The target is an RNA-binding protein from Bdellovibrio bacteriovorus.

Target sequence: MLAENMTQDADIRDRLAKVLESVIQEMTSCYEQVEVTFAAGDKTTVYKVTVPQEFRGKLIGSQGKNITSLRNIIGAMAGNHGFRAIIELVI

Starting minibinder sequence: MNIERFAKALKELLKLAIESNGNDPKLVKIFGKLLKVPSEIKENKKKAKDKMKEAIKELKKLPDDLAKKIIDLLERLYKKLKKEVDND

Backbone model:
Amino acid sequence: MLAENMTQDADIRDRLAKVLESVIQEMTSCYEQVEVTFAAGDKTTVYKVTVPQEFRGKLIGSQGKNITSLRNIIGAMAGNHGFRAIIELVI
Amino acid sequence: MNIERFAKALKELLKLAIESNGNDPKLVKIFGKLLKVPSEIKENKKKAKDKMKEAIKELKKLPDDLAKKIIDLLERLYKKLKKEVDND
């Protein structure tokens, strides 16, 4: 009952990673080679996004519009859950 | 973009947003309506398009920061859905 709330806080970072992965898959039409992992620090979680080179342009978008939108959304959602999140593209 | 898959991805995003904003009943109500969009796209794309247009209009009236940021992704889905409805 209440014990699940404590595990749900740890679960939120993983849930965000899975949602981010799904959104990226659909933005890029790359379904099998997109990977989102995360490293949770003290107050900051780093979401590391791996996308094949040929799909990175679709993820970044014109003038960085797409990746900026994702960074803004993930940042706001993490903030609402009490942590800071950043997105790093793994090259 | 696969519209049905993108709508499903946005549904999962909205579920998390509802959890983080459960104290804002207006936001939760609008996001809740949008959770049904993936199934509505399968049933009636024109109806789903109209529901999305109205929900986006309602979200634009809210001062919530997360709502404003999510509108960007919702508009992307809406534009693709509108093109399919308009052009087949």

All structures and binding outcomes described here are computed predictions, not measurements.

## Candidate 1

What does p.Asn21Phe, in a loop of the binder, do to predicted binding?

The candidate is predicted to bind far more tightly than the starting design. Asn21 only grazes target Asn80, whereas the phenylalanine lies against target Ile73, Ala76, Met77 and Asn80. Several other contacts shift, but the likely benefit is an aromatic ring covering this largely nonpolar patch. The edit is carried forward, making this the best design so far.

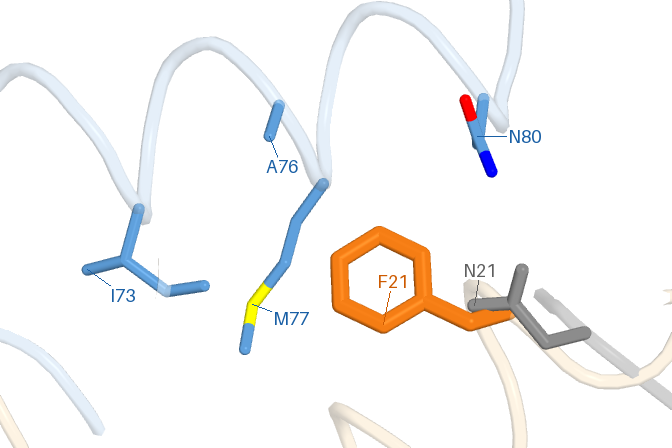
The p.Asn21Phe edit, with the old side chain in gray, the new one in orange, and target Ile73, Ala76, Met77 and Asn80 in blue. Each close-up shows one of several predicted models, with close polar atoms joined by dashes; the text goes by what most predictions agree on, which may be fewer bonds.

## Candidate 2

How does the binder fare with p.Arg5Leu in helix 1 and p.Leu73Asn in helix 4?

It greatly underperforms the best design so far in silico. Before the edits, Arg5 forms a salt bridge with target Glu26 and rests on target Tyr31, while Leu73 meets target Val23, Leu70 and Ile73. Afterward, the binder cannot be placed reliably. The lost charge, a polar amide in a hydrophobic site, or both could be responsible.

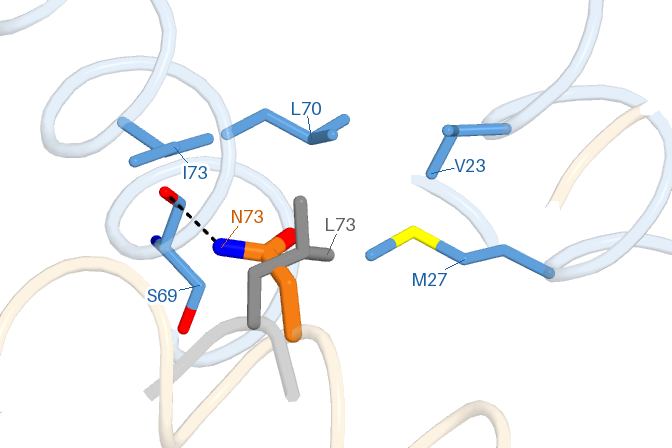
The p.Leu73Asn edit beside target Val23, Met27, Ser69, Leu70 and Ile73.

## Candidate 3

What follows from p.Ala17Lys in binder helix 1?

This candidate is expected to be a much weaker binder than the best design so far. Ala17 lightly brushes target Met77, and with lysine there, no dependable binding arrangement emerges. A long, charged side chain may not fit beside that nonpolar methionine.

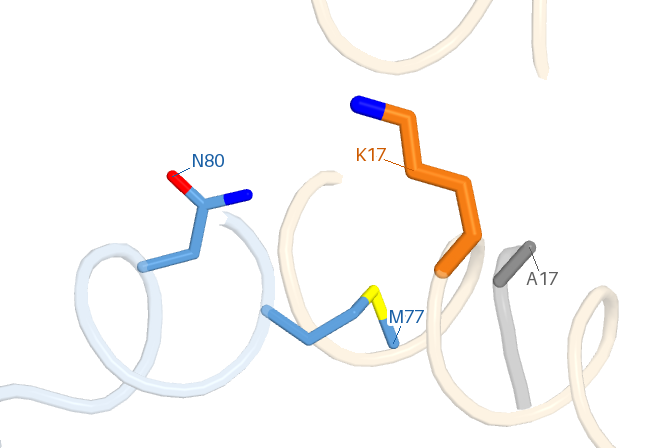
The p.Ala17Lys edit near target Met77 and Asn80.

## Candidate 4

Does p.Glu19Asn, also in helix 1, change the prediction?

Hardly: it performs about as well in silico as the best design so far and is not kept. The salt bridge from Glu19 to target Arg15 gives way to a hydrogen bond with target His81, and binder Leu73 loses touch with target Ile73. One polar interaction may roughly compensate for the other.

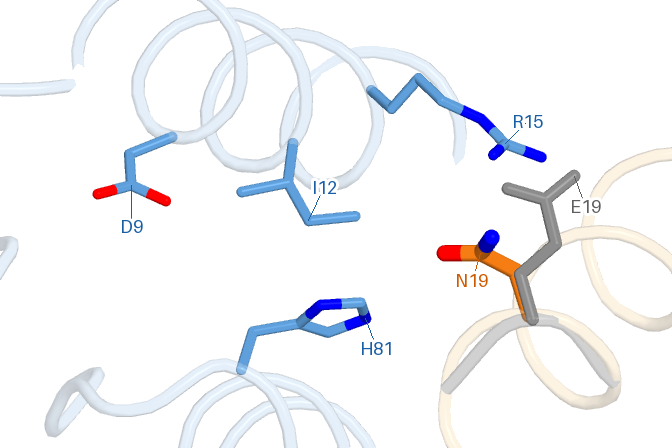
The p.Glu19Asn edit with target Asp9, Ile12, Arg15 and His81.

## Candidate 5

What happens when p.Arg5Glu is paired with p.Leu73Gln?

The binder is predicted to bind far more weakly than the best design so far, and its position on the target becomes uncertain. Glu5 puts a negative charge where arginine pairs with target Glu26, inviting repulsion. Gln73 brings a polar group to the site lined by target Val23, Leu70 and Ile73. Either could hurt, and their effects cannot be separated.

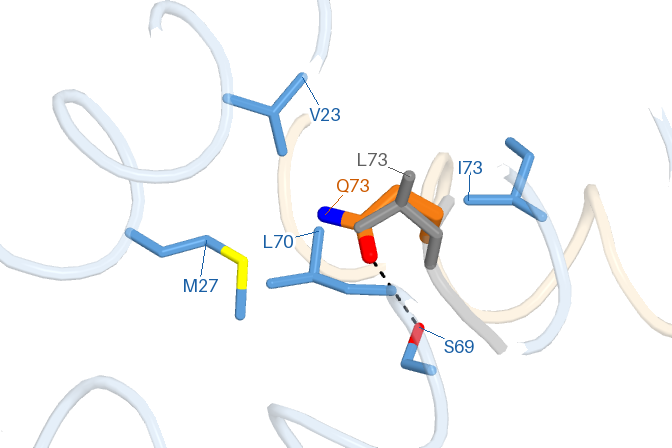
The p.Leu73Gln edit among target Val23, Met27, Ser69, Leu70 and Ile73.

## Candidate 6

How does p.Arg5Ile alone compare with the best design so far?

It underperforms in silico. Ile5 touches target Ser22, Gln25, Glu26 and Tyr31 but cannot form arginine's salt bridge. Binder Asn2 gains backbone hydrogen bonds to target Glu26 and Tyr31, while binder Leu13 and Leu73 part from target Val23 and Ile73, respectively. The new contacts apparently do not make up for those lost.

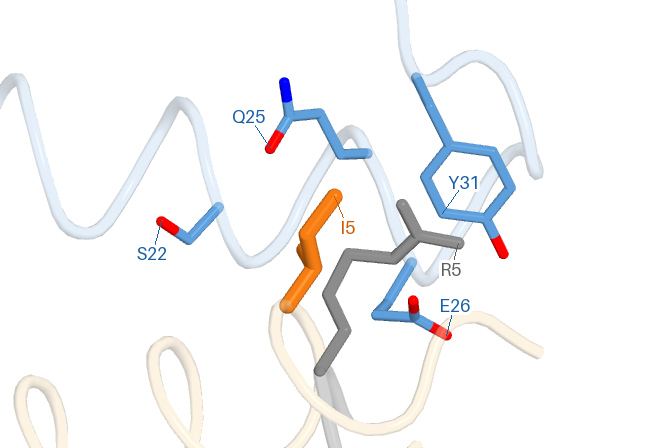
The p.Arg5Ile edit alongside target Ser22, Gln25, Glu26 and Tyr31.

## Candidate 7

What comes of shortening a helix 1 side chain with p.Leu13Ala?

The result is expected to be a weaker binder than the best design so far. Leu13 sits against target Val19 and Val23, whereas alanine scarcely reaches them or target Met77, probably leaving hydrophobic surface poorly covered. Binder Arg5 also loses its salt bridge to target Glu26, although binder Lys80 gains one.

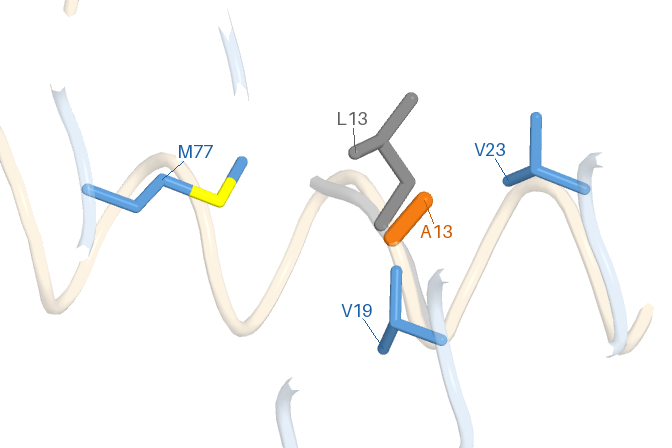
The p.Leu13Ala edit facing target Val19, Val23 and Met77.

## Candidate 8

Where do p.Phe6Val in helix 1 and p.Arg76Gln in helix 4 leave the binder?

It is predicted to bind more weakly than the best design so far. Phe6 leans on target Glu26, which the smaller valine only skims. Gln76 keeps arginine's hydrogen bond to target Asn66 but lies against target Met27 instead of Lys65. Binder Leu13 also loses target Val23. Reduced packing along helix 1 may matter, though neither edit can be singled out.

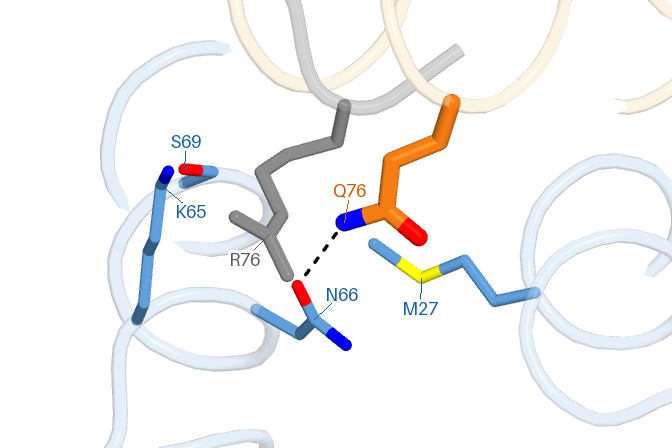
The p.Arg76Gln edit with target Met27, Lys65, Asn66 and Ser69.

## Candidate 9

What is the effect of p.Arg5Met in helix 1?

In silico, it underperforms the best design so far by a wide margin. Methionine preserves the contact with target Tyr31 but not the salt bridge to target Glu26, which now hydrogen-bonds to the backbone of binder Phe6. Binder Leu13 separates from target Val23. The lost bridge plausibly contributes, but the contacts do not clearly explain so large a drop.

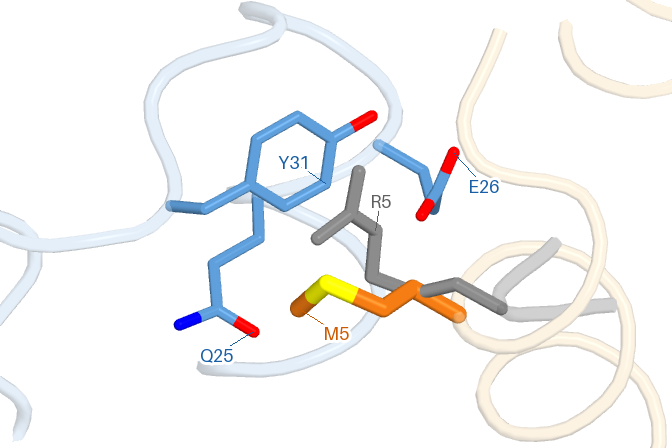
The p.Arg5Met edit next to target Gln25, Glu26 and Tyr31.

## Candidate 10

How do p.Arg5Thr and p.Leu16Lys, both in helix 1, work out together?

A much weaker binder than the best design so far is expected, and it docks differently. Thr5 meets target Met27 in place of Glu26 and Tyr31. Binder Leu16 nestles among target Ile12, Arg15, Leu16, Val19 and Met77, while its lysine replacement touches target Val19 and Ser22. A positive charge probably suits the original, mostly nonpolar site poorly, but the lost salt bridge at binder position 5 could also matter.

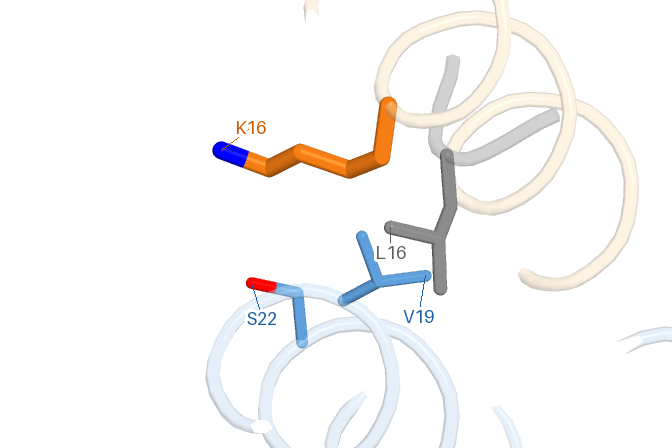
The p.Leu16Lys edit near target Val19 and Ser22, with the old binder laid onto the new pose.

## Candidate 11

What do p.Phe6Ile and p.Ser20Ile do in helix 1?

They yield a candidate predicted to bind much more weakly than the best design so far, with no trustworthy placement on the target. Beforehand, Phe6 contacts target Glu26, while Ser20 touches target Met77 and hydrogen-bonds to target His81 and, through its backbone, Asn80. Isoleucine lacks serine's hydroxyl and may crowd that spot, though removing the ring at binder position 6 could be costly too.

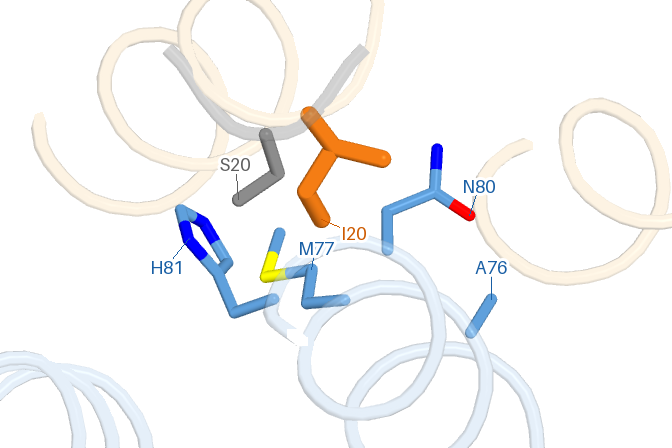
The p.Ser20Ile edit by target Ala76, Met77, Asn80 and His81, with the variant laid onto the earlier design's pose.

## Candidate 12

How does the binder respond to p.Lys69Gly and p.Leu73Ile in helix 4?

It outperforms the best design so far in silico, and both edits are carried forward. Lys69 lies along target Asn72 and Ala76, whereas Gly69 makes a backbone hydrogen bond to that asparagine. Binder Ile73 retains leucine's contacts with target Leu70 and Ile73 and trades target Val23 for Ser69.

Nearby, binder Asp72 engages target Lys65 and Ser69, and binder Arg76 hydrogen-bonds to the backbone of target Met27. Helix 4 may be seated better, but neither edit can take the credit alone.

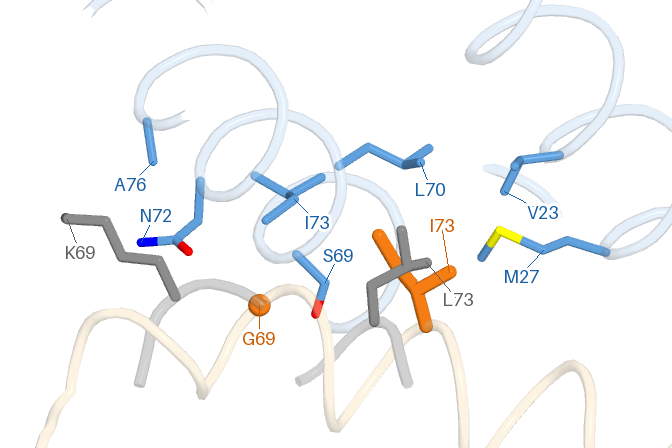
The p.Leu73Ile and p.Lys69Gly edits with target Val23, Met27, Ser69, Leu70, Asn72, Ile73 and Ala76.

## Candidate 13

What does p.Arg5Gly do to this updated design?

The candidate is expected to be a weaker binder than the best design so far. Arginine's salt bridge to target Glu26 and its contact with target Tyr31 disappear, leaving only a faint touch on the glutamate. These losses are a likely cause, and glycine may also make helix 1 less stable.

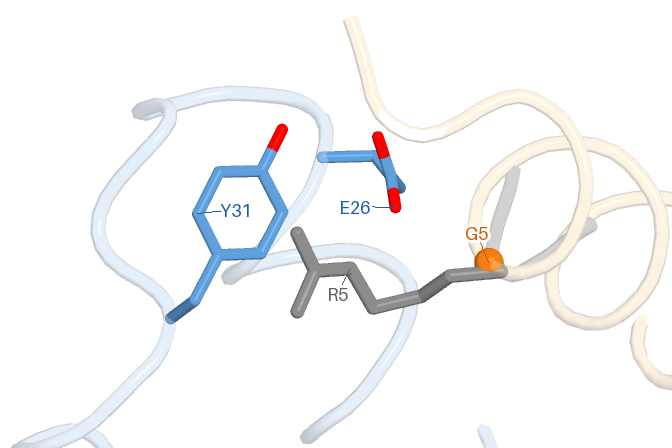
The p.Arg5Gly edit opposite target Glu26 and Tyr31.

## Candidate 14

What results when p.Phe6His exchanges one ring for another in helix 1?

The binder underperforms the best design so far heavily in silico. Both rings rest against target Glu26, so that contact does not explain the outcome. Farther along, binder Leu13, Leu16 and Phe21 lose target Val23, Val19 and Ile73, respectively, although both leucines find other partners. The more polar ring may disturb packing indirectly.

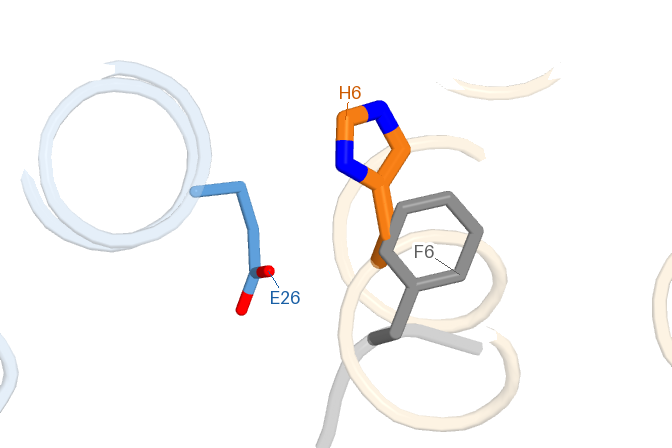
The p.Phe6His edit beside target Glu26.

## Candidate 15

What is predicted for p.Ile70Phe with p.Asp72His in helix 4?

This candidate is predicted to bind more tightly than the best design so far and replaces it. Phe70 keeps isoleucine's contact with target Ile73 and also reaches target Met77. Asp72 touches target Lys65 and hydrogen-bonds to target Ser69, while His72 lies against both and hydrogen-bonds to target Asn66.

Binder Ile73 gains target Met27, though binder Phe21 loses target Ile73 and binder Arg76 loses its hydrogen bond to the target backbone. Broader hydrophobic coverage is a plausible benefit, but the gain belongs to the pair, and both edits are kept.

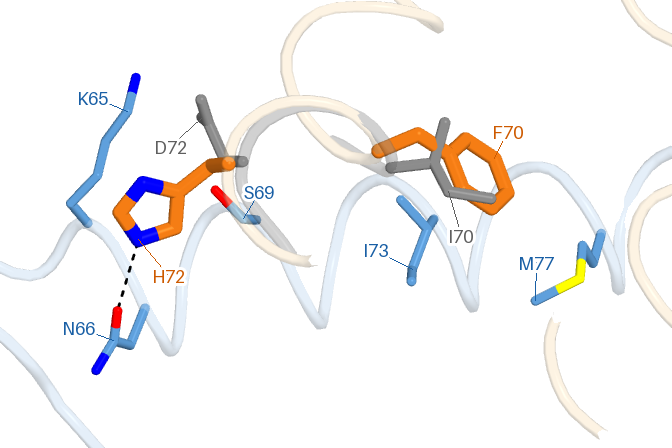
The p.Asp72His and p.Ile70Phe edits with target Lys65, Asn66, Ser69, Ile73 and Met77.

## Candidate 16

How does the design fare with p.Leu13Glu in helix 1 and p.Gly69Asn in helix 4?

It is expected to be a far weaker binder than the best design so far, and the modelled complex is unreliable. Leu13 had covered target Val19 and Val23, where burying a carboxylate would probably be costly. Gly69 had just brushed target Ser69, Asn72 and Ile73, so asparagine might lack room. Either edit could account for the drop.

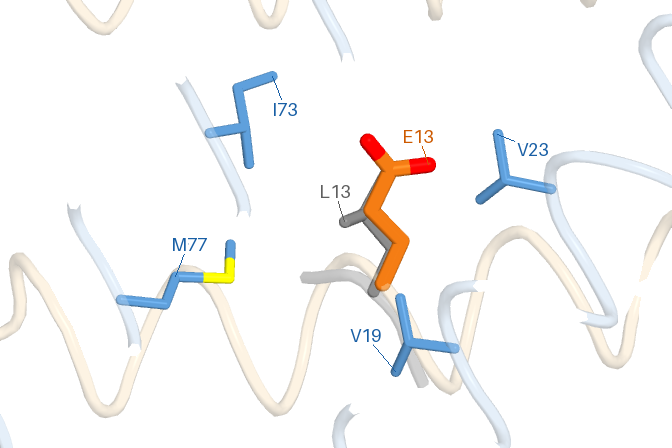
The p.Leu13Glu edit amid target Val19, Val23, Ile73 and Met77.

## Candidate 17

What does p.Phe70Asn in helix 4 do by itself?

It underperforms the best design so far in silico. Asparagine still meets target Ile73 but gives up the ring's contact with target Met77, and binder Leu77 parts from target Glu26. This suggests that the patch prefers a large nonpolar partner to a small polar one.

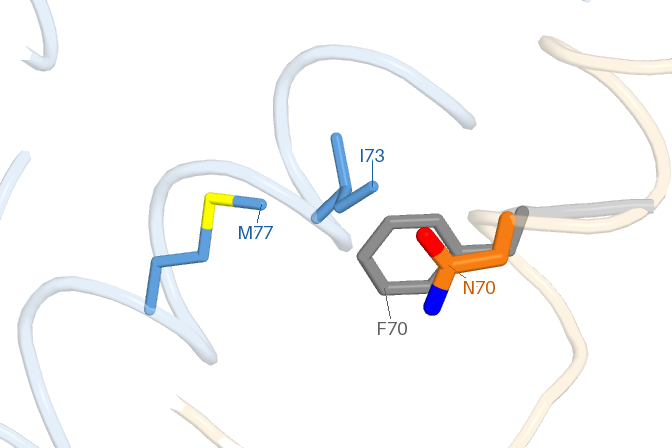
The p.Phe70Asn edit near target Ile73 and Met77.

## Candidate 18

Where does p.Arg5Asn in helix 1 leave predicted binding?

It stays about level with the best design so far, and the edit is not adopted. In that design, Arg5 rests on target Tyr31 but no longer forms a salt bridge with target Glu26, so there may be less to lose. Asn5 merely grazes that glutamate, which gains a hydrogen bond to the backbone of binder Phe6. Binder Arg76 loses contact with target Met27.

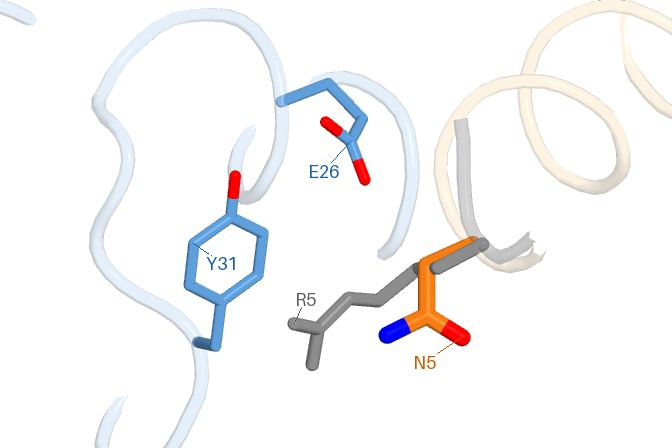
The p.Arg5Asn edit alongside target Glu26 and Tyr31.

## Candidate 19

What is the outcome of p.Phe6Tyr in helix 1 with p.Lys80Arg in helix 4?

The candidate is predicted to bind about as tightly as the best design so far, and neither edit is kept. Tyr6 leans on target Glu26 as phenylalanine does. Arg80 preserves lysine's salt bridge to that glutamate and its hydrogen bonds to the glutamate's backbone and target Tyr31, losing the one to target Ser29. Both edits seem to conserve the chemistry that matters.

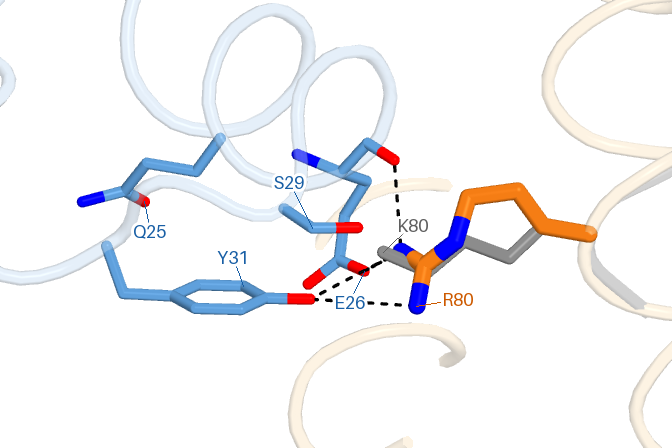
The p.Lys80Arg edit with target Gln25, Glu26, Ser29 and Tyr31.

## The resulting design

Candidate 15 is the best overall and is predicted to bind far more tightly than the starting design, with a confidently modelled interface. It carries p.Asn21Phe, p.Lys69Gly, p.Ile70Phe, p.Asp72His and p.Leu73Ile.

Final sequence: MNIERFAKALKELLKLAIESFGNDPKLVKIFGKLLKVPSEIKENKKKAKDKMKEAIKELKKLPDDLAKGFIHILERLYKKLKKEVDND

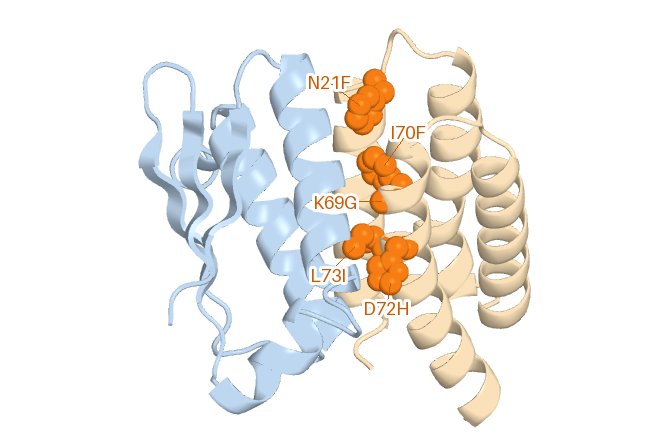
The whole final complex, with the target in pale blue, the binder in pale orange and the side chains that differ from the start as orange spheres.

## What this target wants

The predictions favor hydrophobic coverage of the target's helices. Binder Leu13 and Leu16 cover the area around target Val19, Phe21 and Phe70 gather at target Met77, and binder Ile73 sits by target Met27 and Leu70. The loop phenylalanine at binder position 21 is the only improvement traced to a single edit. Binder Gly69 with Ile73, and Phe70 with His72, are supported as pairs.

Around this core, the predictions favor phenylalanine, or possibly tyrosine, at binder position 6, hydrogen-bonding residues such as binder Ser20 and His72, and a positive partner for target Glu26. Binder Lys80 supplies that charge in the final design, and binder Arg5 appears to matter mainly while it holds the salt bridge. Binder position 19 accepts glutamate or asparagine.

Single edits argue against histidine at binder position 6, alanine at 13, lysine at 17 and asparagine at 70. With less certainty, paired edits also argue against charges at 13 or 16, a bulky nonpolar residue at 20, and polar amides at 73.